Nanobody design against an Lrp/AsnC family regulator

The target is an Lrp/AsnC family transcriptional regulator from the DPANN group, possibly a single domain of it: MVKAYVLIKVDGVDINKVANNINALEEVENLHQIYGGFDLIAIIKTKNIIKLKEDVIEKITKIKGVSETSCMIVADED

The starting binder is a nanobody of 121 residues: QVQLVESGGGSVQAGGSLRLSCAASGVTDRIKFMGWFRQAPGKQREFVAAILVEGGITYYADSVKGRFTITRDNAKNTMYLQMDSLKPEDTAVYYCNALVTDDDDKLYLYWGQGTQVTVSS

Co-folded model of the target and the binder:
Amino acid sequence: MVKAYVLIKVDGVDINKVANNINALEEVENLHQIYGGFDLIAIIKTKNIIKLKEDVIEKITKIKGVSETSCMIVADED
Amino acid sequence: QVQLVESGGGSVQAGGSLRLSCAASGVTDRIKFMGWFRQAPGKQREFVAAILVEGGITYYADSVKGRFTITRDNAKNTMYLQMDSLKPEDTAVYYCNALVTDDDDKLYLYWGQGTQVTVSS
């Protein structure tokens, strides 16, 4: 299992709409509005790094209004 | 409120070393983890390393694994990044951050202002 914190910057779209689209992804365990350069942080658990990078992150970056993502991979077995 | 101050950046030749420091102050008892990110011109901010406050477990991006070491002094709430075997592609502004939980379980991400690292070939 891989745990990641994904920082998401929102531009040009209502942040609530972006948050709803991100929350619709089953791999997203939690989503929070944050302060400090980025607008949202998603807590994501996936089977492996490939699923994270090639599926989940790709889906997030394609959501209208997502202008930047930055992924912090935290290996989580617990 | 948490404030983060980076230091230790500078210029170095390829193969050299630098040590970055990140001092945290303010309400620091709810920090979950601290980390380093970097941003080169024209690129998105990328993860470098992180350390969990509880347990001291560390994580590294593949590009720096084996060359960089993150440590934390719990008593001083100061995180360090020892950067060895530096390469020109490590050139970037390095930012420290801290993920903090408030009393309502809301998450706040605090960033430092960044410190420039320049590695010459």

The site lies mainly on the target's strands and loops, around Tyr5 and Leu7, His32 to Phe38, and Ser67 to Ala75. Numbering is sequential along each chain and follows no antibody scheme. All structures and outcomes here come from computation, and none has been measured. Each step modifies the parent sequence, the best design so far, and is compared with it.

Step 1. The binder's CDR3 takes tyrosine in place of Leu107 and valine in place of Leu109. The starting design has no reliable pose, so neither leucine has known contacts. Predicted affinity is lower, and the parent stays. The variant also lacks a dependable placement, leaving no contacts to explain the drop.

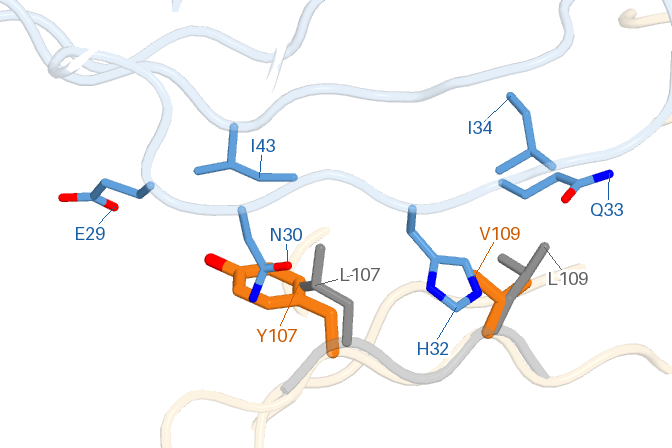
Tyr107 and Val109 near target His32 and Ile34, with the old binder laid onto the new pose, old side chains gray, new ones orange and target residues blue. Throughout, dashed lines are the polar contacts of just the one model drawn; the text goes by what most predictions agree on, which may be fewer bonds.

Step 2. The replacements are tyrosine in place of Phe33 in CDR1, tryptophan in place of Tyr59 in CDR2 and leucine in place of Tyr108 in CDR3, all without established contacts. This variant underperforms in silico and is dropped. Its pose remains uncertain, and the effects cannot be separated.

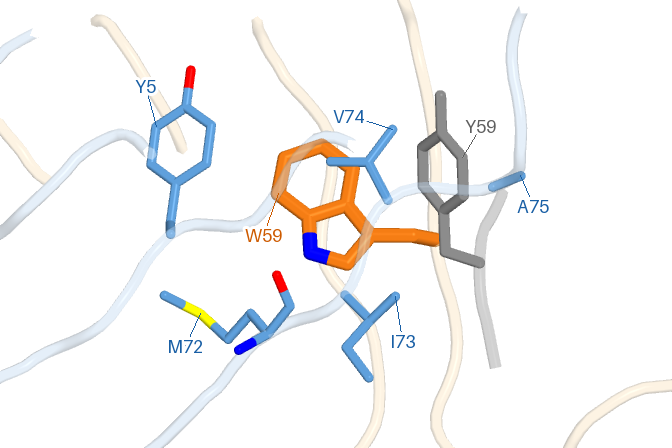
Tryptophan in place of Tyr59, with target Tyr5, Met72 and Ile73.

Step 3. CDR2 receives phenylalanine in place of Leu52, and CDR3 tyrosine in place of Leu107. Neither leucine has a known partner. The result is a far better predicted binder, which becomes the parent sequence. A credible pose appears, with Phe52 against target Tyr5, Met72 and Val74. Tyr107 lies on target His32, Ile34 and Ile41, and its backbone hydrogen-bonds to that of target Tyr35. The rings plausibly anchor the two loops on separate, largely hydrophobic patches, though neither can be credited alone.

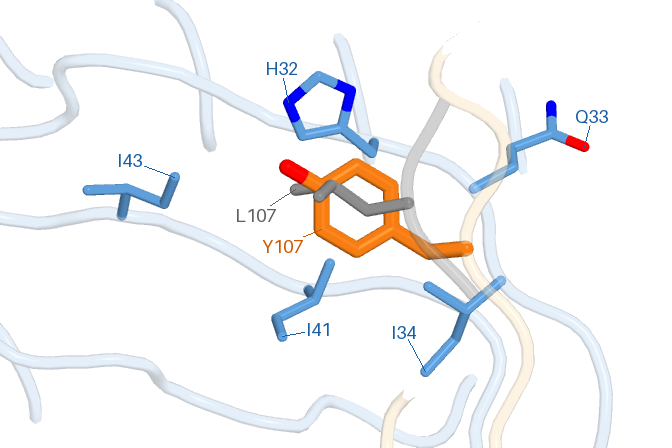
Tyrosine in place of Leu107, with target His32, Ile34 and Ile41.

Step 4. Leucine goes in place of Tyr107, and tyrosine in place of Leu109. Tyr107 has the contacts just described, while Leu109 touches target Leu7 and Phe38 and also bonds backbone to backbone with target Tyr35. Predicted affinity is much lower, so the parent is kept. The pose is no longer trustworthy. Losing the ring at 107, crowding at 109, or both might disturb the backbone pairing.

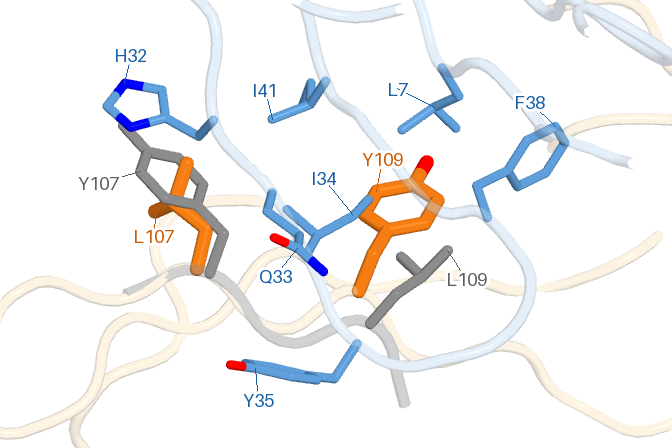
Leu107 and Tyr109 as replacements, with target Leu7, Ile34, Tyr35 and Phe38.

Step 5. The single replacement is serine in place of Tyr59, a CDR2 residue resting on target Met72 and Ile73. It outperforms the parent in silico and is carried forward. Ser59 still touches target Met72 and adds a hydrogen bond to the target's Ile73 backbone. Binder Asp62 gains a salt bridge with target Lys53, and Leu109 reaches target Gly36. Meanwhile, binder Phe33 and Leu99 leave target Tyr5, and Ala50 leaves target Met72. The small hydroxyl side chain probably lets the nanobody reseat, trading some packing for polar bonds.

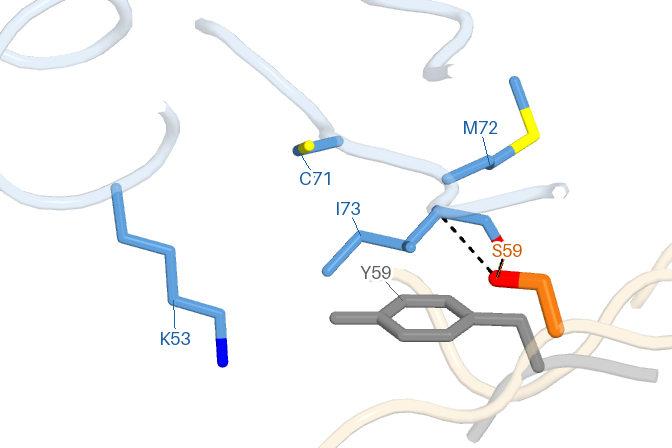
Serine in place of Tyr59, with target Lys53, Met72 and Ile73.

Step 6. This variant has glycine in place of Phe52, threonine in place of Ile57 and histidine in place of Tyr107. In the parent, Phe52 covers target Tyr5 and Val74, Ile57 in CDR2 touches the same valine, and Tyr107 sits on target His32 and Ile34. It is a far poorer predicted binder and is discarded. No reliable pose survives, perhaps because glycine removes one ring while histidine makes the other smaller and more polar.

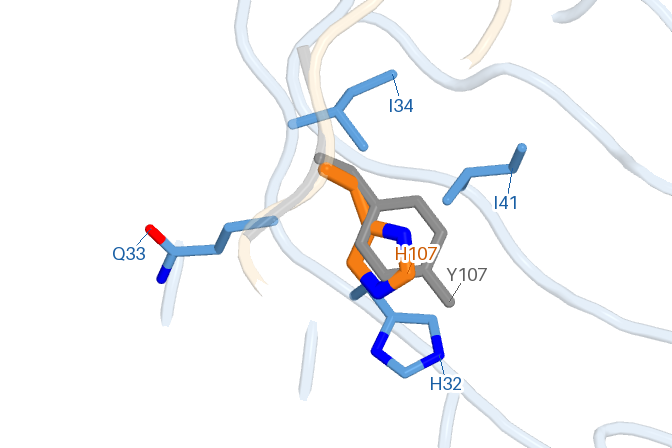
Histidine in place of Tyr107, with target His32, Ile34 and Ile41.

Step 7. The binder takes threonine in place of Ile57, which touches target Val74, and asparagine in place of Tyr108, which leans on target Tyr35. Predicted affinity is essentially unchanged, and the parent stays. Thr57 keeps the valine contact, Asn108 only grazes target Tyr35, and binder Thr58 gains a backbone hydrogen bond with target Ala75. Either the ring at 108 matters little or the gain and loss cancel.

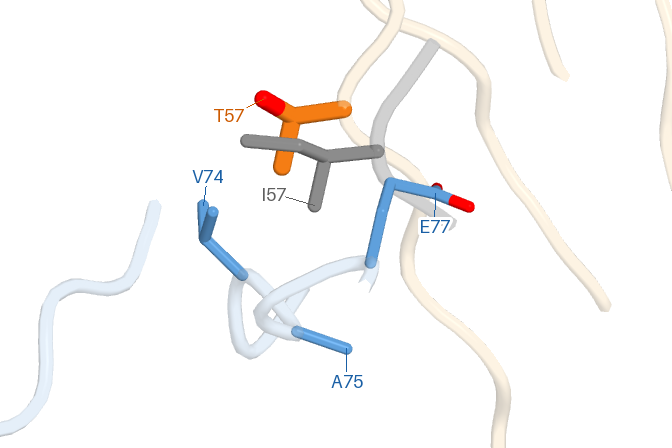
Threonine in place of Ile57, with target Val74, Ala75 and Glu77.

Step 8. CDR3 receives arginine in place of Lys106, which has no lasting contact with the target. The variant performs about equally in silico and is not kept. Arg106 does reach target Tyr35. Its flat guanidinium group suits an aromatic neighbor, but this contact alone appears to add little.

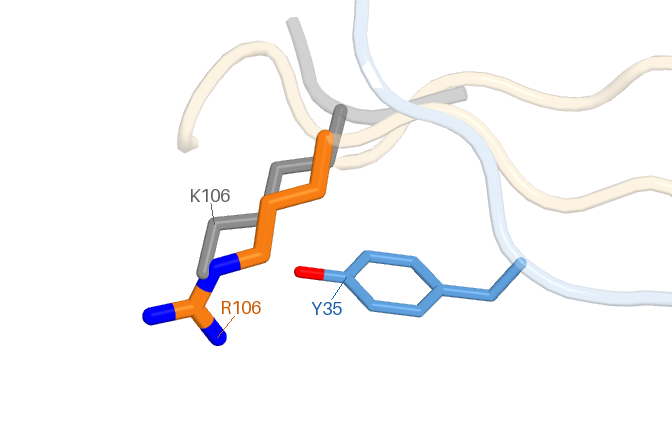
Arginine in place of Lys106, with target Tyr35.

Step 9. CDR3 takes leucine in place of Thr101, arginine in place of Lys106 and asparagine in place of Tyr108. Of the old residues, only Tyr108 steadily touches the target, at Tyr35. Predicted affinity is higher, and all three replacements enter the parent sequence. Arg106 lies against target Tyr35, Asn108 brushes it, and Leu101 makes no persistent contact. Both Arg106 and Asn108 appeared in neutral variants, so the gain may reflect Leu101 shaping the loop or the combination itself. The contacts do not settle it.

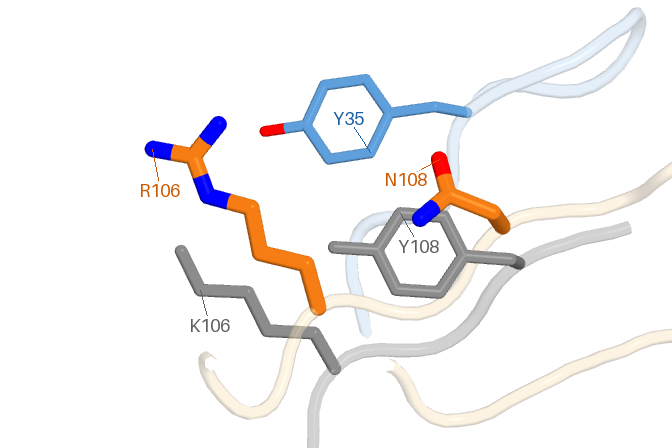
Asn108 and Arg106 as replacements, with target Tyr35.

Step 10. The replacements are aspartate in place of Phe33, leucine in place of Arg106 and tyrosine in place of Leu109. These binder residues touch target Met72, Tyr35 and Gly36 respectively, and Leu109 also holds its backbone bond to target Tyr35. The variant badly underperforms in silico and is set aside. It has no dependable pose. A charge beside the target's methionine could be costly, and Tyr109 is again a suspect, as in step 4.

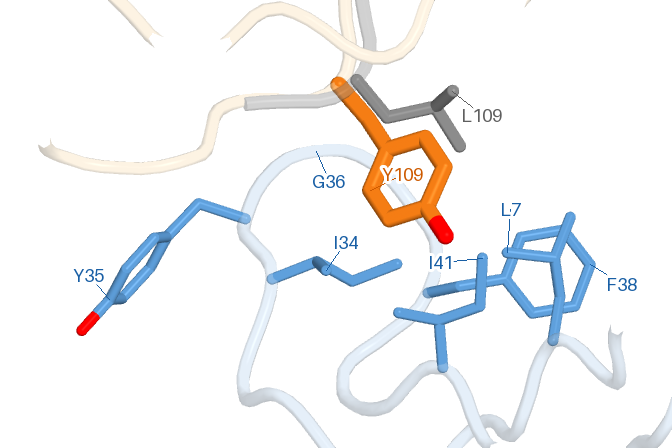
Tyrosine in place of Leu109, laid onto the earlier pose, with target Leu7, Tyr35 and Phe38.

Step 11. CDR2 takes tyrosine in place of Thr58, which only skims target Ile73, Val74 and Ala75. It is a comparable predicted binder, so the parent stands. Tyr58 is just as loosely engaged, suggesting that this side chain points away from the interface.

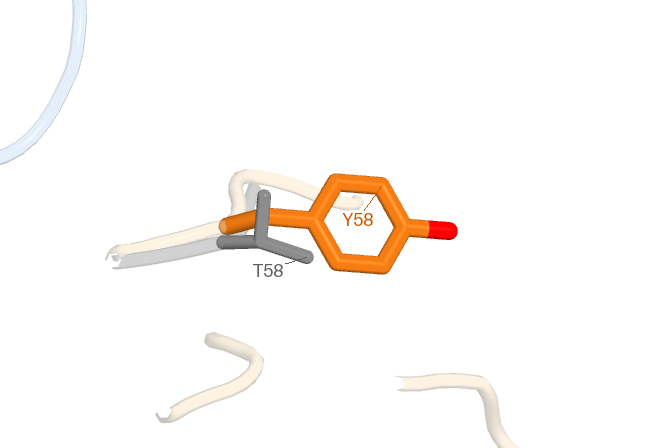
Tyrosine in place of Thr58, with no target residue near enough to draw.

Step 12. Leucine goes in place of Phe52, which covers target Tyr5 and Val74, and methionine in place of the lightly engaged Thr58. Predicted affinity is lower, and neither is kept. Leu52 has the same partners as phenylalanine, while Met58 merely grazes target Ile73. Binder Phe33 regains target Tyr5, but Ser59 loses its packing against target Met72. Leucine may fill the patch less well than a ring, although methionine could share the blame.

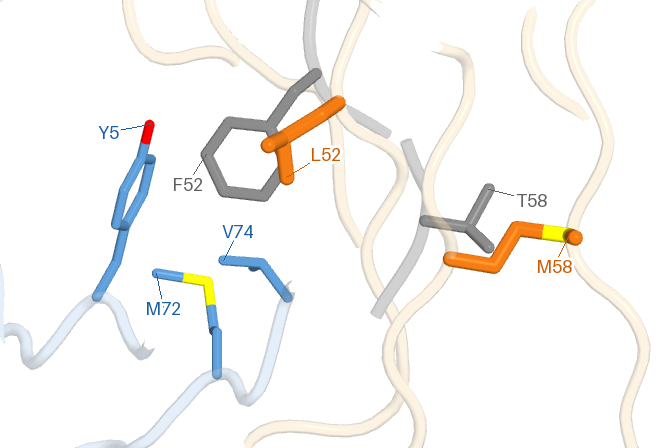
Leu52 and Met58 as replacements, with target Tyr5, Met72 and Val74.

Step 13. The replacement is aspartate in place of Gly56, a CDR2 residue with no stable target contact. Performance in silico is level with the parent, which is retained. Asp56 finds no partner either, so its charge probably stays in solvent.

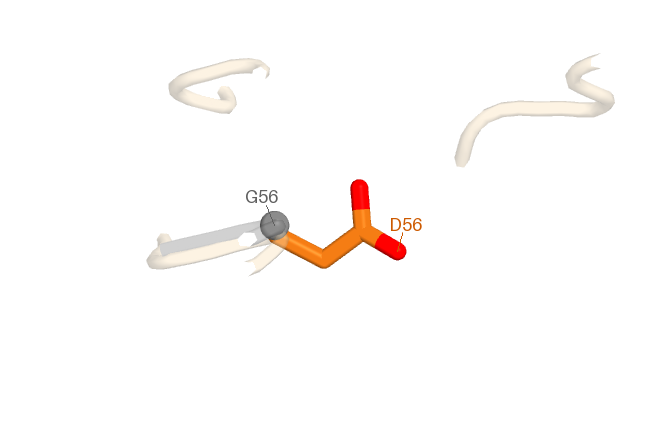
Aspartate in place of Gly56, with no target residue near enough to draw.

Step 14. Threonine in place of Ile57, the binder residue touching target Val74, is now tried alone. Predicted affinity hardly moves, and the parent stays. Thr57 preserves the contact, presumably because it is also beta-branched and retains a methyl group.

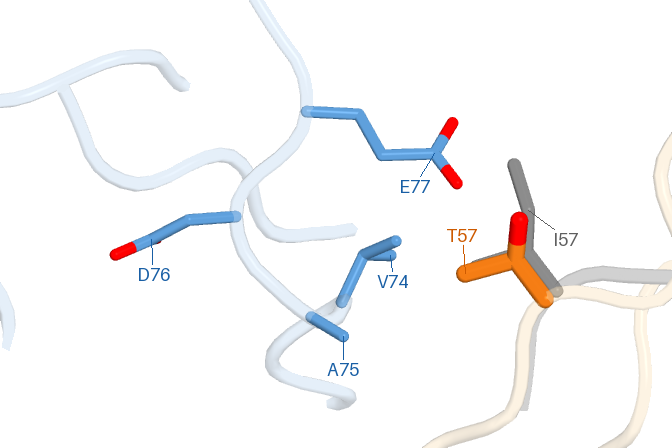
Threonine in place of Ile57, with target Val74 through Glu77.

Step 15. This variant has valine in place of Phe52, lysine in place of Ser59 and phenylalanine in place of Tyr107. The old residues engage target Tyr5 and Val74, Met72 and Ile73, and His32 through Tyr35, respectively. It is a much poorer predicted binder and goes no further. Its placement is uncertain. Valine shrinks a hydrophobic contact, lysine puts length and charge where serine fitted, and phenylalanine lacks the hydroxyl; any of these could contribute.

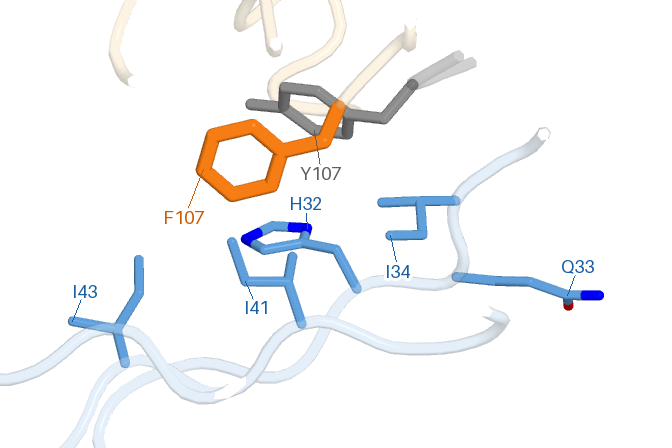
Phenylalanine in place of Tyr107, with target His32, Ile34 and Ile41.

Step 16. The binder takes tyrosine in place of Ser59, which bonds to the target's Ile73 backbone, and lysine in place of Tyr107, which rests on target His32 and Ile34. Predicted affinity falls steeply, and the parent remains. No credible pose is found. Since Tyr59 was compatible with a pose in step 3, the flexible, charged Lys107 is the likelier cause of that loss.

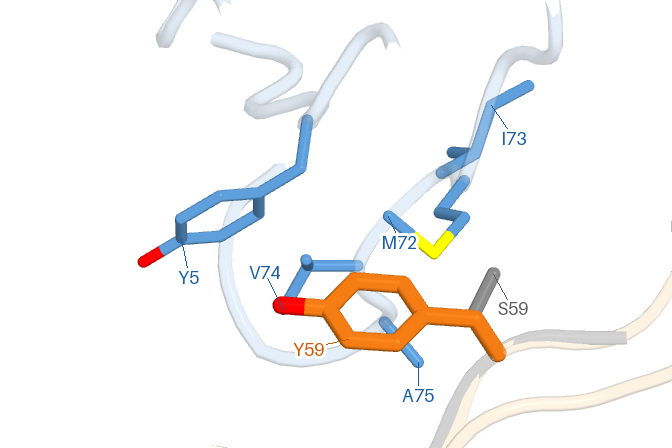
Tyrosine in place of Ser59, laid onto the earlier pose, with target Met72, Ile73 and Val74.

Step 17. The replacements are glycine in place of Asp29 in CDR1, threonine in place of Ile57 and tyrosine in place of Thr58. Asp29 has no steady partner, Ile57 touches target Val74, and Thr58 skims target Ile73 to Ala75. The variant outperforms the parent in silico and replaces it. Thr57 keeps the valine contact, Tyr58 bonds backbone to backbone with target Ala75, and Gly29 stays clear. Thr57 and Tyr58 were each neutral alone, and a similar bond accompanied no gain in step 7. The benefit may come from their pairing or indirectly from Gly29.

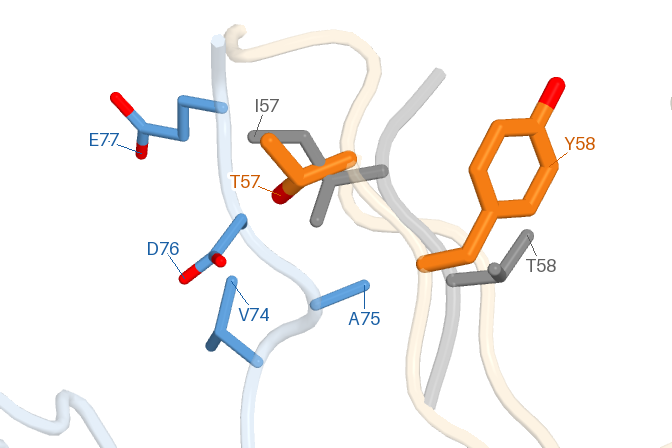
Tyr58 and Thr57 as replacements, with target Val74 through Glu77.

The design from step 17 is the best overall, with a confidently modelled interface and far higher predicted affinity than the start: QVQLVESGGGSVQAGGSLRLSCAASGVTGRIKFMGWFRQAPGKQREFVAAIFVEGGTYSYADSVKGRFTITRDNAKNTMYLQMDSLKPEDTAVYYCNALVLDDDDRYNLYWGQGTQVTVSS

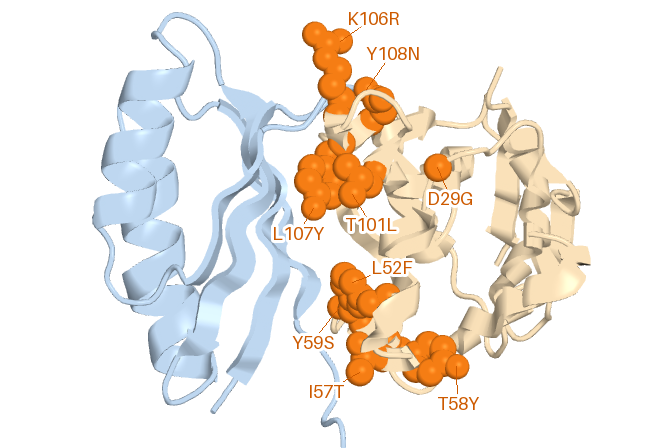
The final complex, with the target pale blue, the binder pale orange and side chains that differ from the start as orange spheres.

The predictions favor two aromatic anchors on the binder: Phe52 over target Tyr5, Met72 and Val74, and Tyr107 over target His32 and Ile34. They also favor a small hydrogen-bonding serine at 59 and leucine at 109, whose backbone joins that of Tyr107 in pairing with target Tyr35. Binder positions 56 to 58 and 108 appear more tolerant. Gly29, Leu101 and Arg106 arrive in improved variants, but none has a demonstrated benefit alone.

The unchanged framework also carries the modelled interface. Binder Phe37 and Trp111 meet target Phe38, and Phe47 joins CDR1's Phe33 on target Met72. Binder Arg45 and Asp62 form salt bridges with target Glu68 and Lys53 respectively.

The predictions disfavor a bulky ring at binder position 59. They also caution against shrinking Phe52, replacing Tyr107 or Leu109, and charging position 33, although those changes were only tried alongside others.